# Shaping a helical minibinder against arsenate reductase

The target was an arsenate reductase from Actinomycetes. Its site was largely helical, with a leucine and an alanine beside a run of acidic side chains, and arginines nearby.

Target sequence: MDSLLTTDACTLPTTDRPLRLAEFDDLFETSVHQAEFAGDLVRLQLTGEVGLEARVRDLAERESACCSFFTFELTGDDEHLTLDISVLPQHRDLLDDLAARARRLSA

Starting minibinder, 87 residues: NEIEITKREIRELRAILAPIQAPILGKYAELREAPASAEPERAMLFAEVDELRAIGRRLRRRLRRLRRRLRALRAANGEDPNNDDDN

In silico complex, binder last:
């Protein structure tokens, strides 16, 4: 079951969650070339076209505004961008689901 | 030579890929602004995005193959296989 669509920890209305998830999925399939997993942290390496950093920052900020369980840390630039996603232990299942999507779609 | 042919193919494929990917971000913006009651419009936009993403996936697979070929050709020619002046 995909806990990202059903979690009570997020204030995003349930009808809007498929769109947000599609935005992450599109980012994963177009721009992520490496994903590393370490318990409560996922590190994604991204590269892509001009404007990638601004795109990722906007998506992360919108996610943080409605859902407080992920922490995003963005470093680098459009050519070599690193996105760190972390959670507190009680939300580990949500990170696991997101990480599984990133691994699957970036392969 | 084979290196130059492969570099040209990479450039051509990137030029095809860019206009496929660019409208997708705009469609996501349209979806974010659409009211929840606009179910047929939202479904149509999702379908359009899915189609563009599928085309993009095929083109990116071809691009990855070409980039691997270019690296191999450069290595065989005594060049830096990671020279990325075209990528």
């Amino acid at each position: 079951m995909d806990s990202l669509l059903t979690t009570d920890a997020c204030t995003l209305p349930t009808t809007d969650r498929p769109l947000r998830l599609a935005e992450f999925d599109d980012l994963f399939e177009t721009s992520v070339h490496q994903a590393e997993f370490a318990g409560d942290l996922v590190r994604l390496q991204l590269t892509g076209e001009v404007g990638l950093e601004a795109r990722v920052r906007d998506l992360a900020e919108r996610e943080s505004a409605c859902c407080s369980f992920f922490t995003f840390e963005l470093t680098g630039d459009d050519e070599h961008l690193t996105l760190d996603i972390s959670v507190l232990p009680q939300h580990r299942d949500l990170l696991d689901d997101l990480a599984a999507r990133a691994r699957r779609l970036s392969a | 030579n084979e290196i130059e042919i492969t570099k040209r193919e990479i450039r051509e494929l990137r030029a095809i890929l860019a206009p496929i990917q660019a409208p997708i971000l705009g469609k996501y913006a349209e979806l974010r602004e659409a009211p929840a009651s606009a179910e047929p419009e939202r479904a149509m936009l999702f379908a359009e995005v899915d189609e563009l993403r599928a085309i993009g996936r095929r083109l990116r697979r071809r691009l990855r193959r070409l980039r691997r070929r270019l690296r191999a050709l450069r290595a065989a020619n005594g060049e830096d296989p990671n020279n990325d002046d075209d990528n």

Each candidate carried one or two replacements in the binder and was compared with the baseline, the best design up to that point. All structures and binding outcomes were computed, and none was measured.

## Around the target's acidic stretch and L19

The first candidate, R53N, replaced an arginine on the binder's second helix that formed salt bridges with target D26 and E29. Predicted affinity fell. No reliable binding pose emerged, plausibly because a short, neutral asparagine cannot pair with those carboxylates as arginine does.

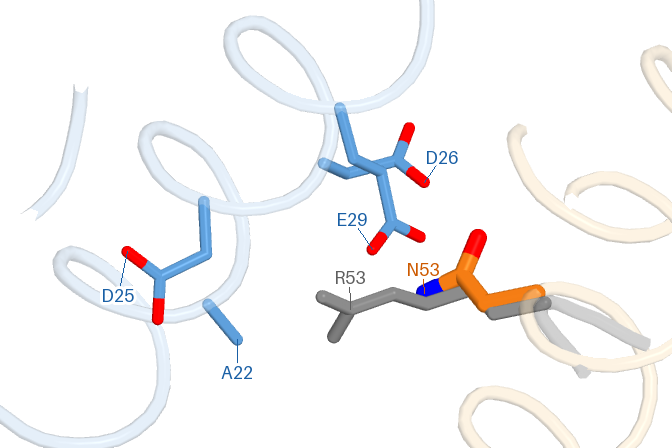
R53N laid onto the earlier pose, with the old side chain gray, the new one orange, and target A22, D25, D26 and E29 blue. In every panel, a dashed line is a polar contact in that particular model; only those that persist from model to model count as bonds in the text.

L31E and R32E changed neighbors on the first helix. Both rested against target L19, while R32 also paired with target E23 and lay against the like-charged R62. Predicted binding was greatly reduced, and the pose became uncertain. Burying a charge against leucine or repelling E23 could each have contributed.

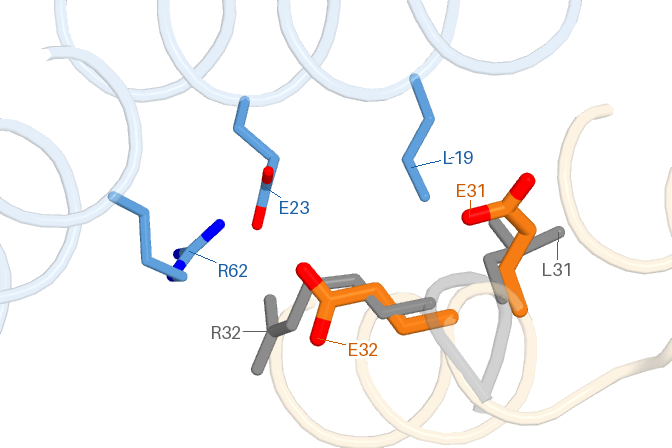
L31E and R32E overlaid on the earlier pose, near target L19, E23 and R62.

Next, L31V altered the same contact with target L19, and R57F replaced an arginine that lay along target E29 in a salt bridge. This candidate was predicted to bind far more weakly and could not be placed reliably. Valine's shorter reach, the lost charge pair or both may have been responsible.

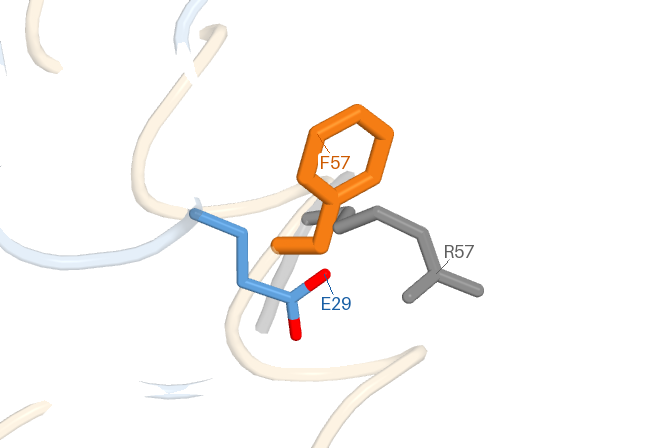
R57F beside target E29, superimposed on the earlier pose.

## Beside target R55

E9K reversed a charge with no steady target contact, while L25R replaced a leucine nestled against target R55. Predicted affinity dropped sharply. No dependable pose showed why, though one arginine facing another suggests repulsion, and E9K could not be excluded.

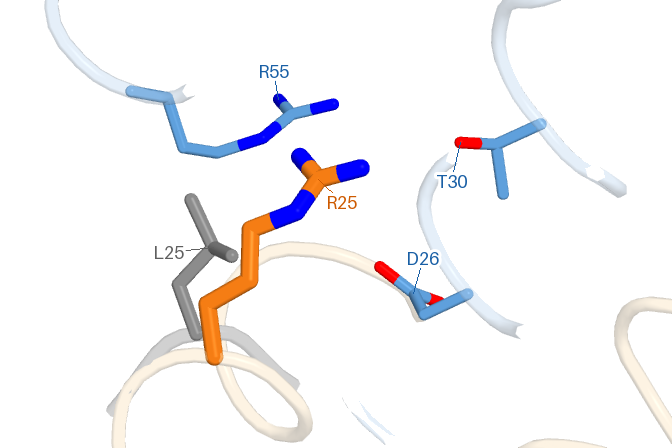
L25R with target D26, T30 and R55.

Q21K replaced a first-helix glutamine that only grazed target E49. Predicted binding was reduced. The lysine settled against E49 in a salt bridge, but also approached the positive target R55, and binder R53 lost its bridge to target D26. The new charge pair apparently did not repay its costs.

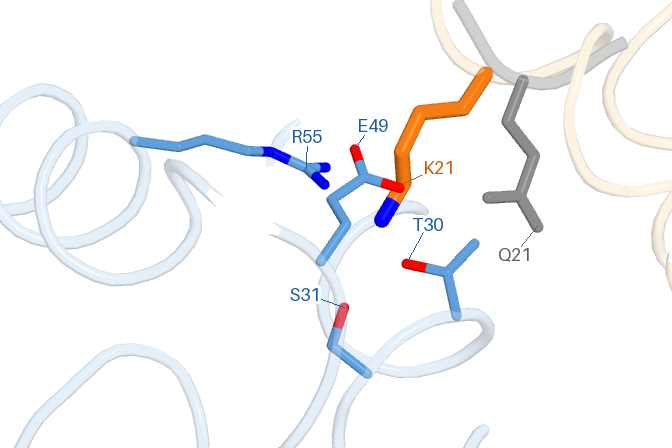
Q21K among target T30, S31, E49 and R55.

## Along the target from L19 to T30

Binder Y28 lay across target L19, A22, E23 and D26 and hydrogen-bonded to the A22 backbone, while binder R42 brushed target T15 and L19. With Y28K and R42Q together, the design was predicted to bind much more weakly. Its placement was uncertain. Losing the broad ring seems a likely cause, although the two effects were not separated.

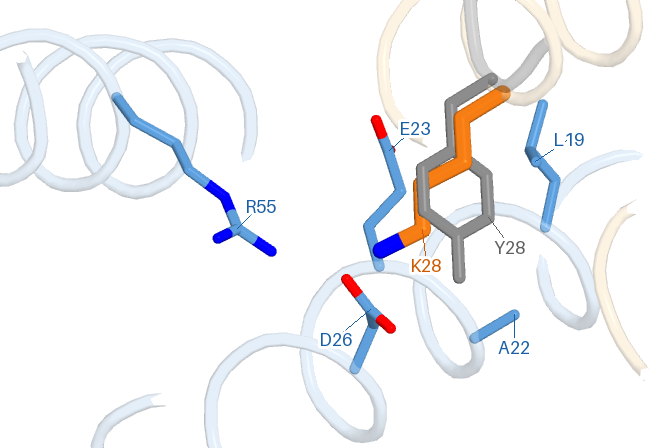
Y28K laid onto the earlier pose, with target L19, A22, E23, D26 and R55.

R60E reversed the charge of a second-helix residue resting on target T30. Predicted affinity fell steeply, leaving no trustworthy pose. Glutamate may have been repelled by the neighboring target E29.

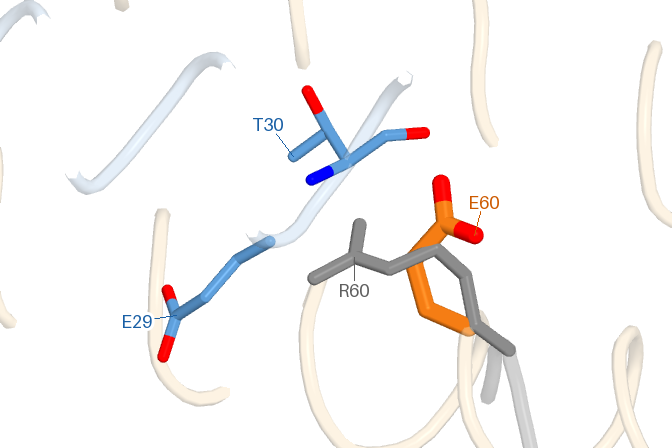
R60E near target E29 and T30.

L25A trimmed the leucine touching target R55, and R57Q neutralized the partner of target E29. The pair greatly reduced predicted binding, and the arrangement was unresolved. Lost nonpolar surface, lost charge attraction or both could account for that.

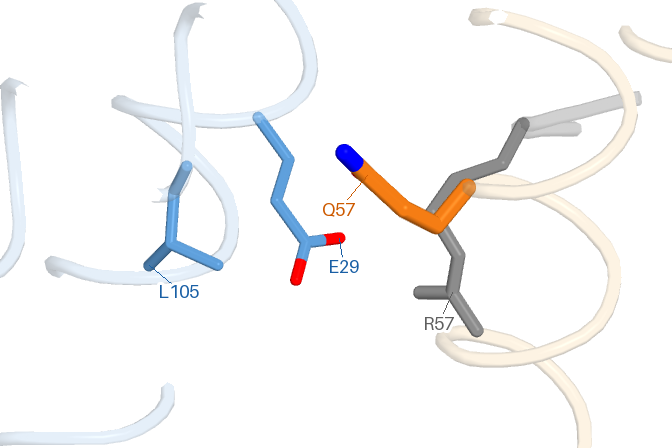
R57Q with target E29 and L105.

Y28F removed the hydroxyl from the ring spanning target L19, A22, E23 and D26. Predicted affinity rose substantially, and this candidate became the baseline. Phenylalanine kept the same neighbors, although the hydrogen bond to A22 disappeared, as did the bridge from binder R53 to target D26. Perhaps stripping water from the hydroxyl had cost more than its hydrogen bond returned.

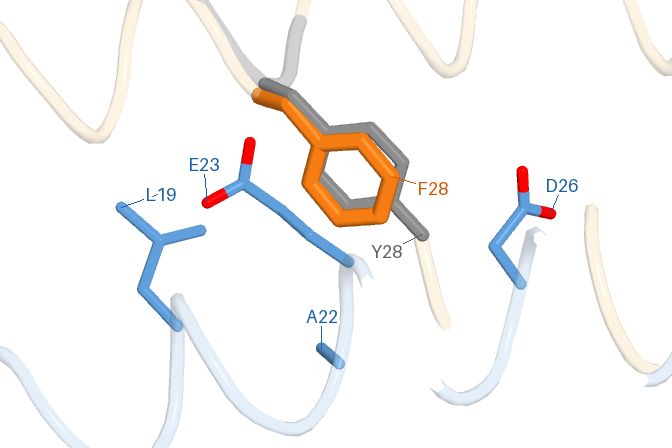
Y28F against target L19, A22, E23 and D26.

On that baseline, F28L exchanged the same ring for leucine, and R53A removed the arginine still paired with target E29. Much weaker binding was predicted, without a reliable pose. Both changes removed interface atoms, so either could have mattered.

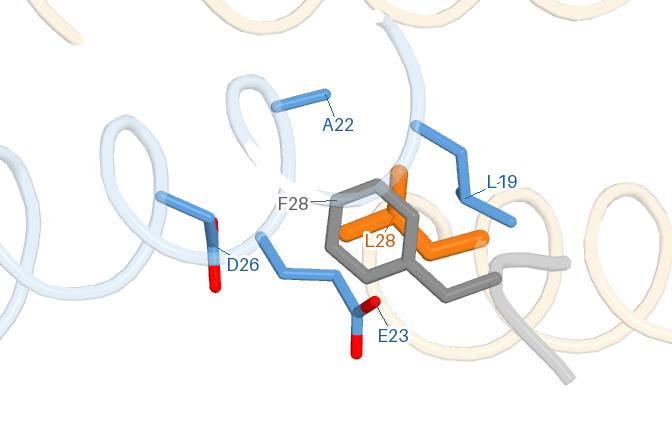
F28L facing target L19, A22, E23 and D26.

L25V shortened the side chain against target R55, while F28R put arginine where the ring had covered target L19, A22, E23 and D26. Predicted binding was heavily reduced, and no clear pose remained. Despite the nearby acids, this spot may prefer a nonpolar ring, though valine could share the blame.

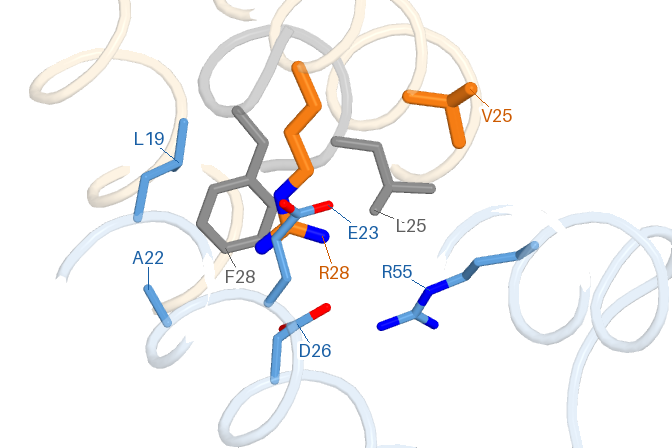
F28R and L25V with target L19, A22, E23, D26 and R55.

L31W enlarged the residue touching target L19, and R57Y replaced the arginine bridged to target E29. Predicted affinity fell a long way. The complex could not be modelled with confidence, but tryptophan may have been too bulky for the space beside L19.

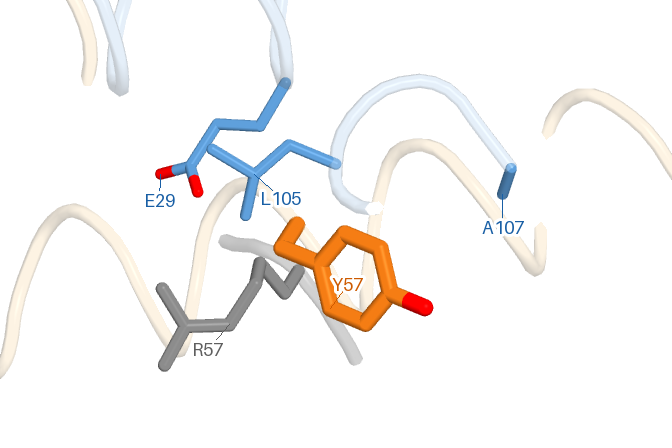
R57Y overlaid on the earlier pose, with target E29, L105 and A107.

F28V changed only the ring lying over target L19, A22, E23 and D26. The candidate was predicted to bind far more weakly and had no dependable placement. Hydrophobicity alone seemed insufficient here, probably because a small, branched valine cannot cover the same surface.

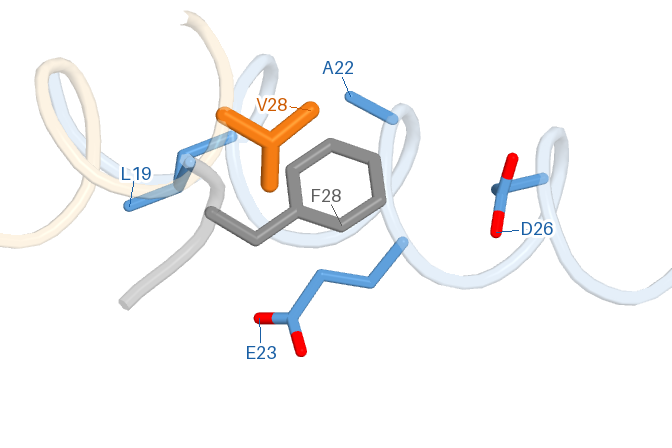
F28V beside target L19, A22, E23 and D26.

## Facing target E23, D26 and E29

I24Y introduced a large ring at a first-helix position that just skimmed target D26. Predicted binding was sharply reduced. With the pose uncertain, crowding is only an inference: a residue that makes little contact may still have little room to grow.

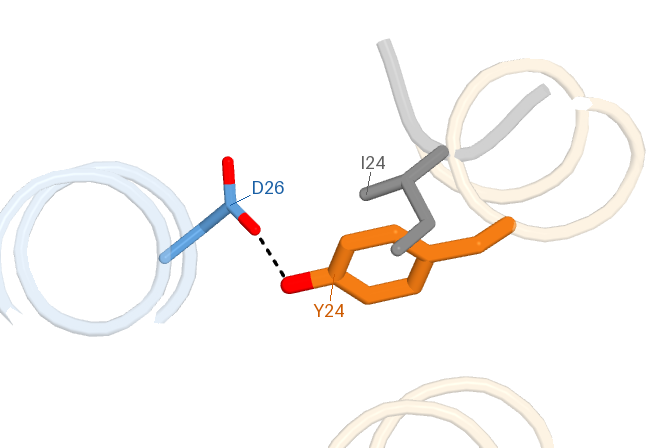
I24Y next to target D26.

R32V removed the arginine that leaned on target L19 and R62 and formed a salt bridge with target E23. A large fall in predicted affinity followed, with no convincing pose. The arginine's reach and charge pairing apparently outweighed any repulsion from R62.

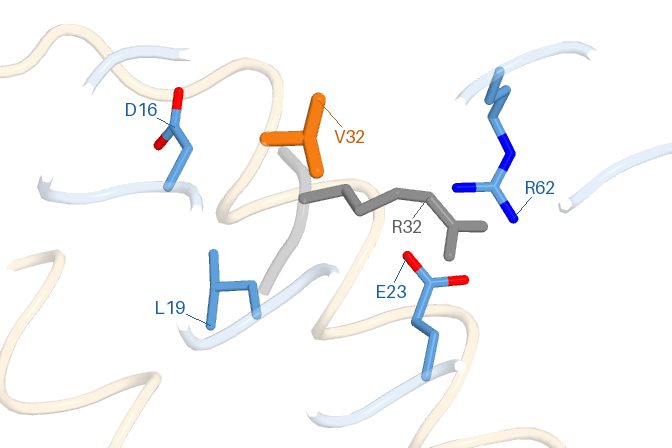
R32V among target D16, L19, E23 and R62.

R57Y was then made alone, replacing the arginine paired with target E29. Predicted binding was essentially unchanged, and the baseline kept its arginine. Tyrosine lay against target E29 and L105, while binder R64 gained a hydrogen bond to the backbone of target A107. These contacts may have offset the missing salt bridge. The result also pointed to L31W as the main liability in the earlier pairing.

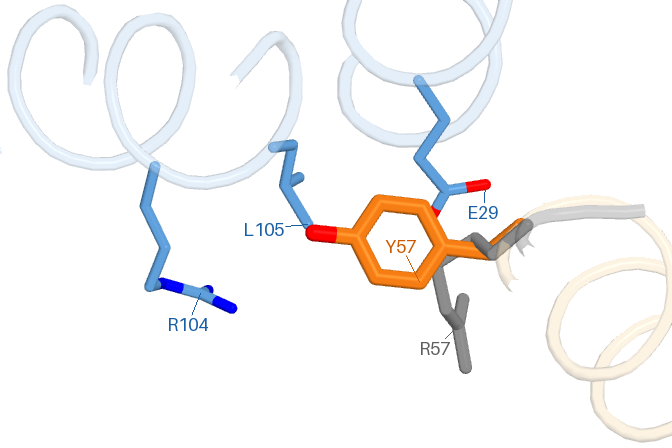
R57Y with target E29, R104 and L105.

I24V shortened the side chain grazing target D26, and R58P replaced a second-helix arginine with no steady target contact. This candidate was predicted to bind more tightly, and both replacements were kept. V24 still only grazed D26, and P58 had no steady partner. Elsewhere, binder R14 gained a hydrogen bond to the backbone of target G48, binder Q21 gained one to target D26, and binder R53 settled against target D25. Binder R60 lost a salt bridge and a backbone hydrogen bond to target E29. Proline can bend a helix and may have shifted the fit, but the contacts did not establish a cause, and neither replacement was tested alone.

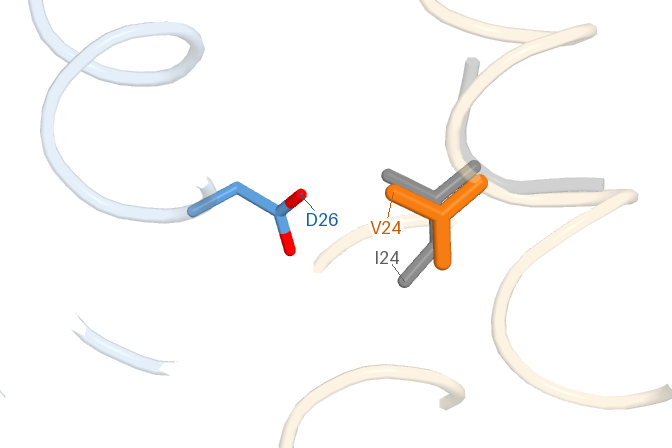
I24V beside target D26.

## The whole interface

The best design carried I24V, Y28F and R58P. It was predicted to bind far more tightly than the start, with a confidently modelled interface.

Final sequence: NEIEITKREIRELRAILAPIQAPVLGKFAELREAPASAEPERAMLFAEVDELRAIGRPLRRRLRRLRRRLRALRAANGEDPNNDDDN

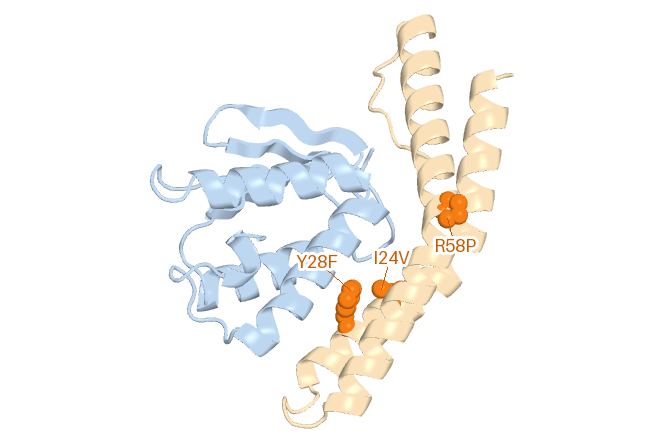
The final complex, with the target pale blue, the binder pale orange and side chains that differ from the start as orange spheres.

On the binder's first helix, the predictions favored phenylalanine at 28, spread over target L19, A22, E23 and D26. Around it they favored leucine at 25 against target R55, leucine at 31 against target L19, and arginine at 32 reaching target E23. The case for the leucines came only from paired replacements. Binder F46, never varied, added nonpolar contact with target P18 and L19.

On the second helix, the predictions favored arginine at 53, which bridged target D26 and E29 in the final model, and at 60, against target T30. Position 57 accepted either arginine or tyrosine. Proline at 58 was favored together with valine at 24.

The predictions argued against acidic side chains facing the target's acidic stretch, added positive charge near target R55, large rings at binder positions 24 and 31, and a small or charged residue in place of the ring at 28.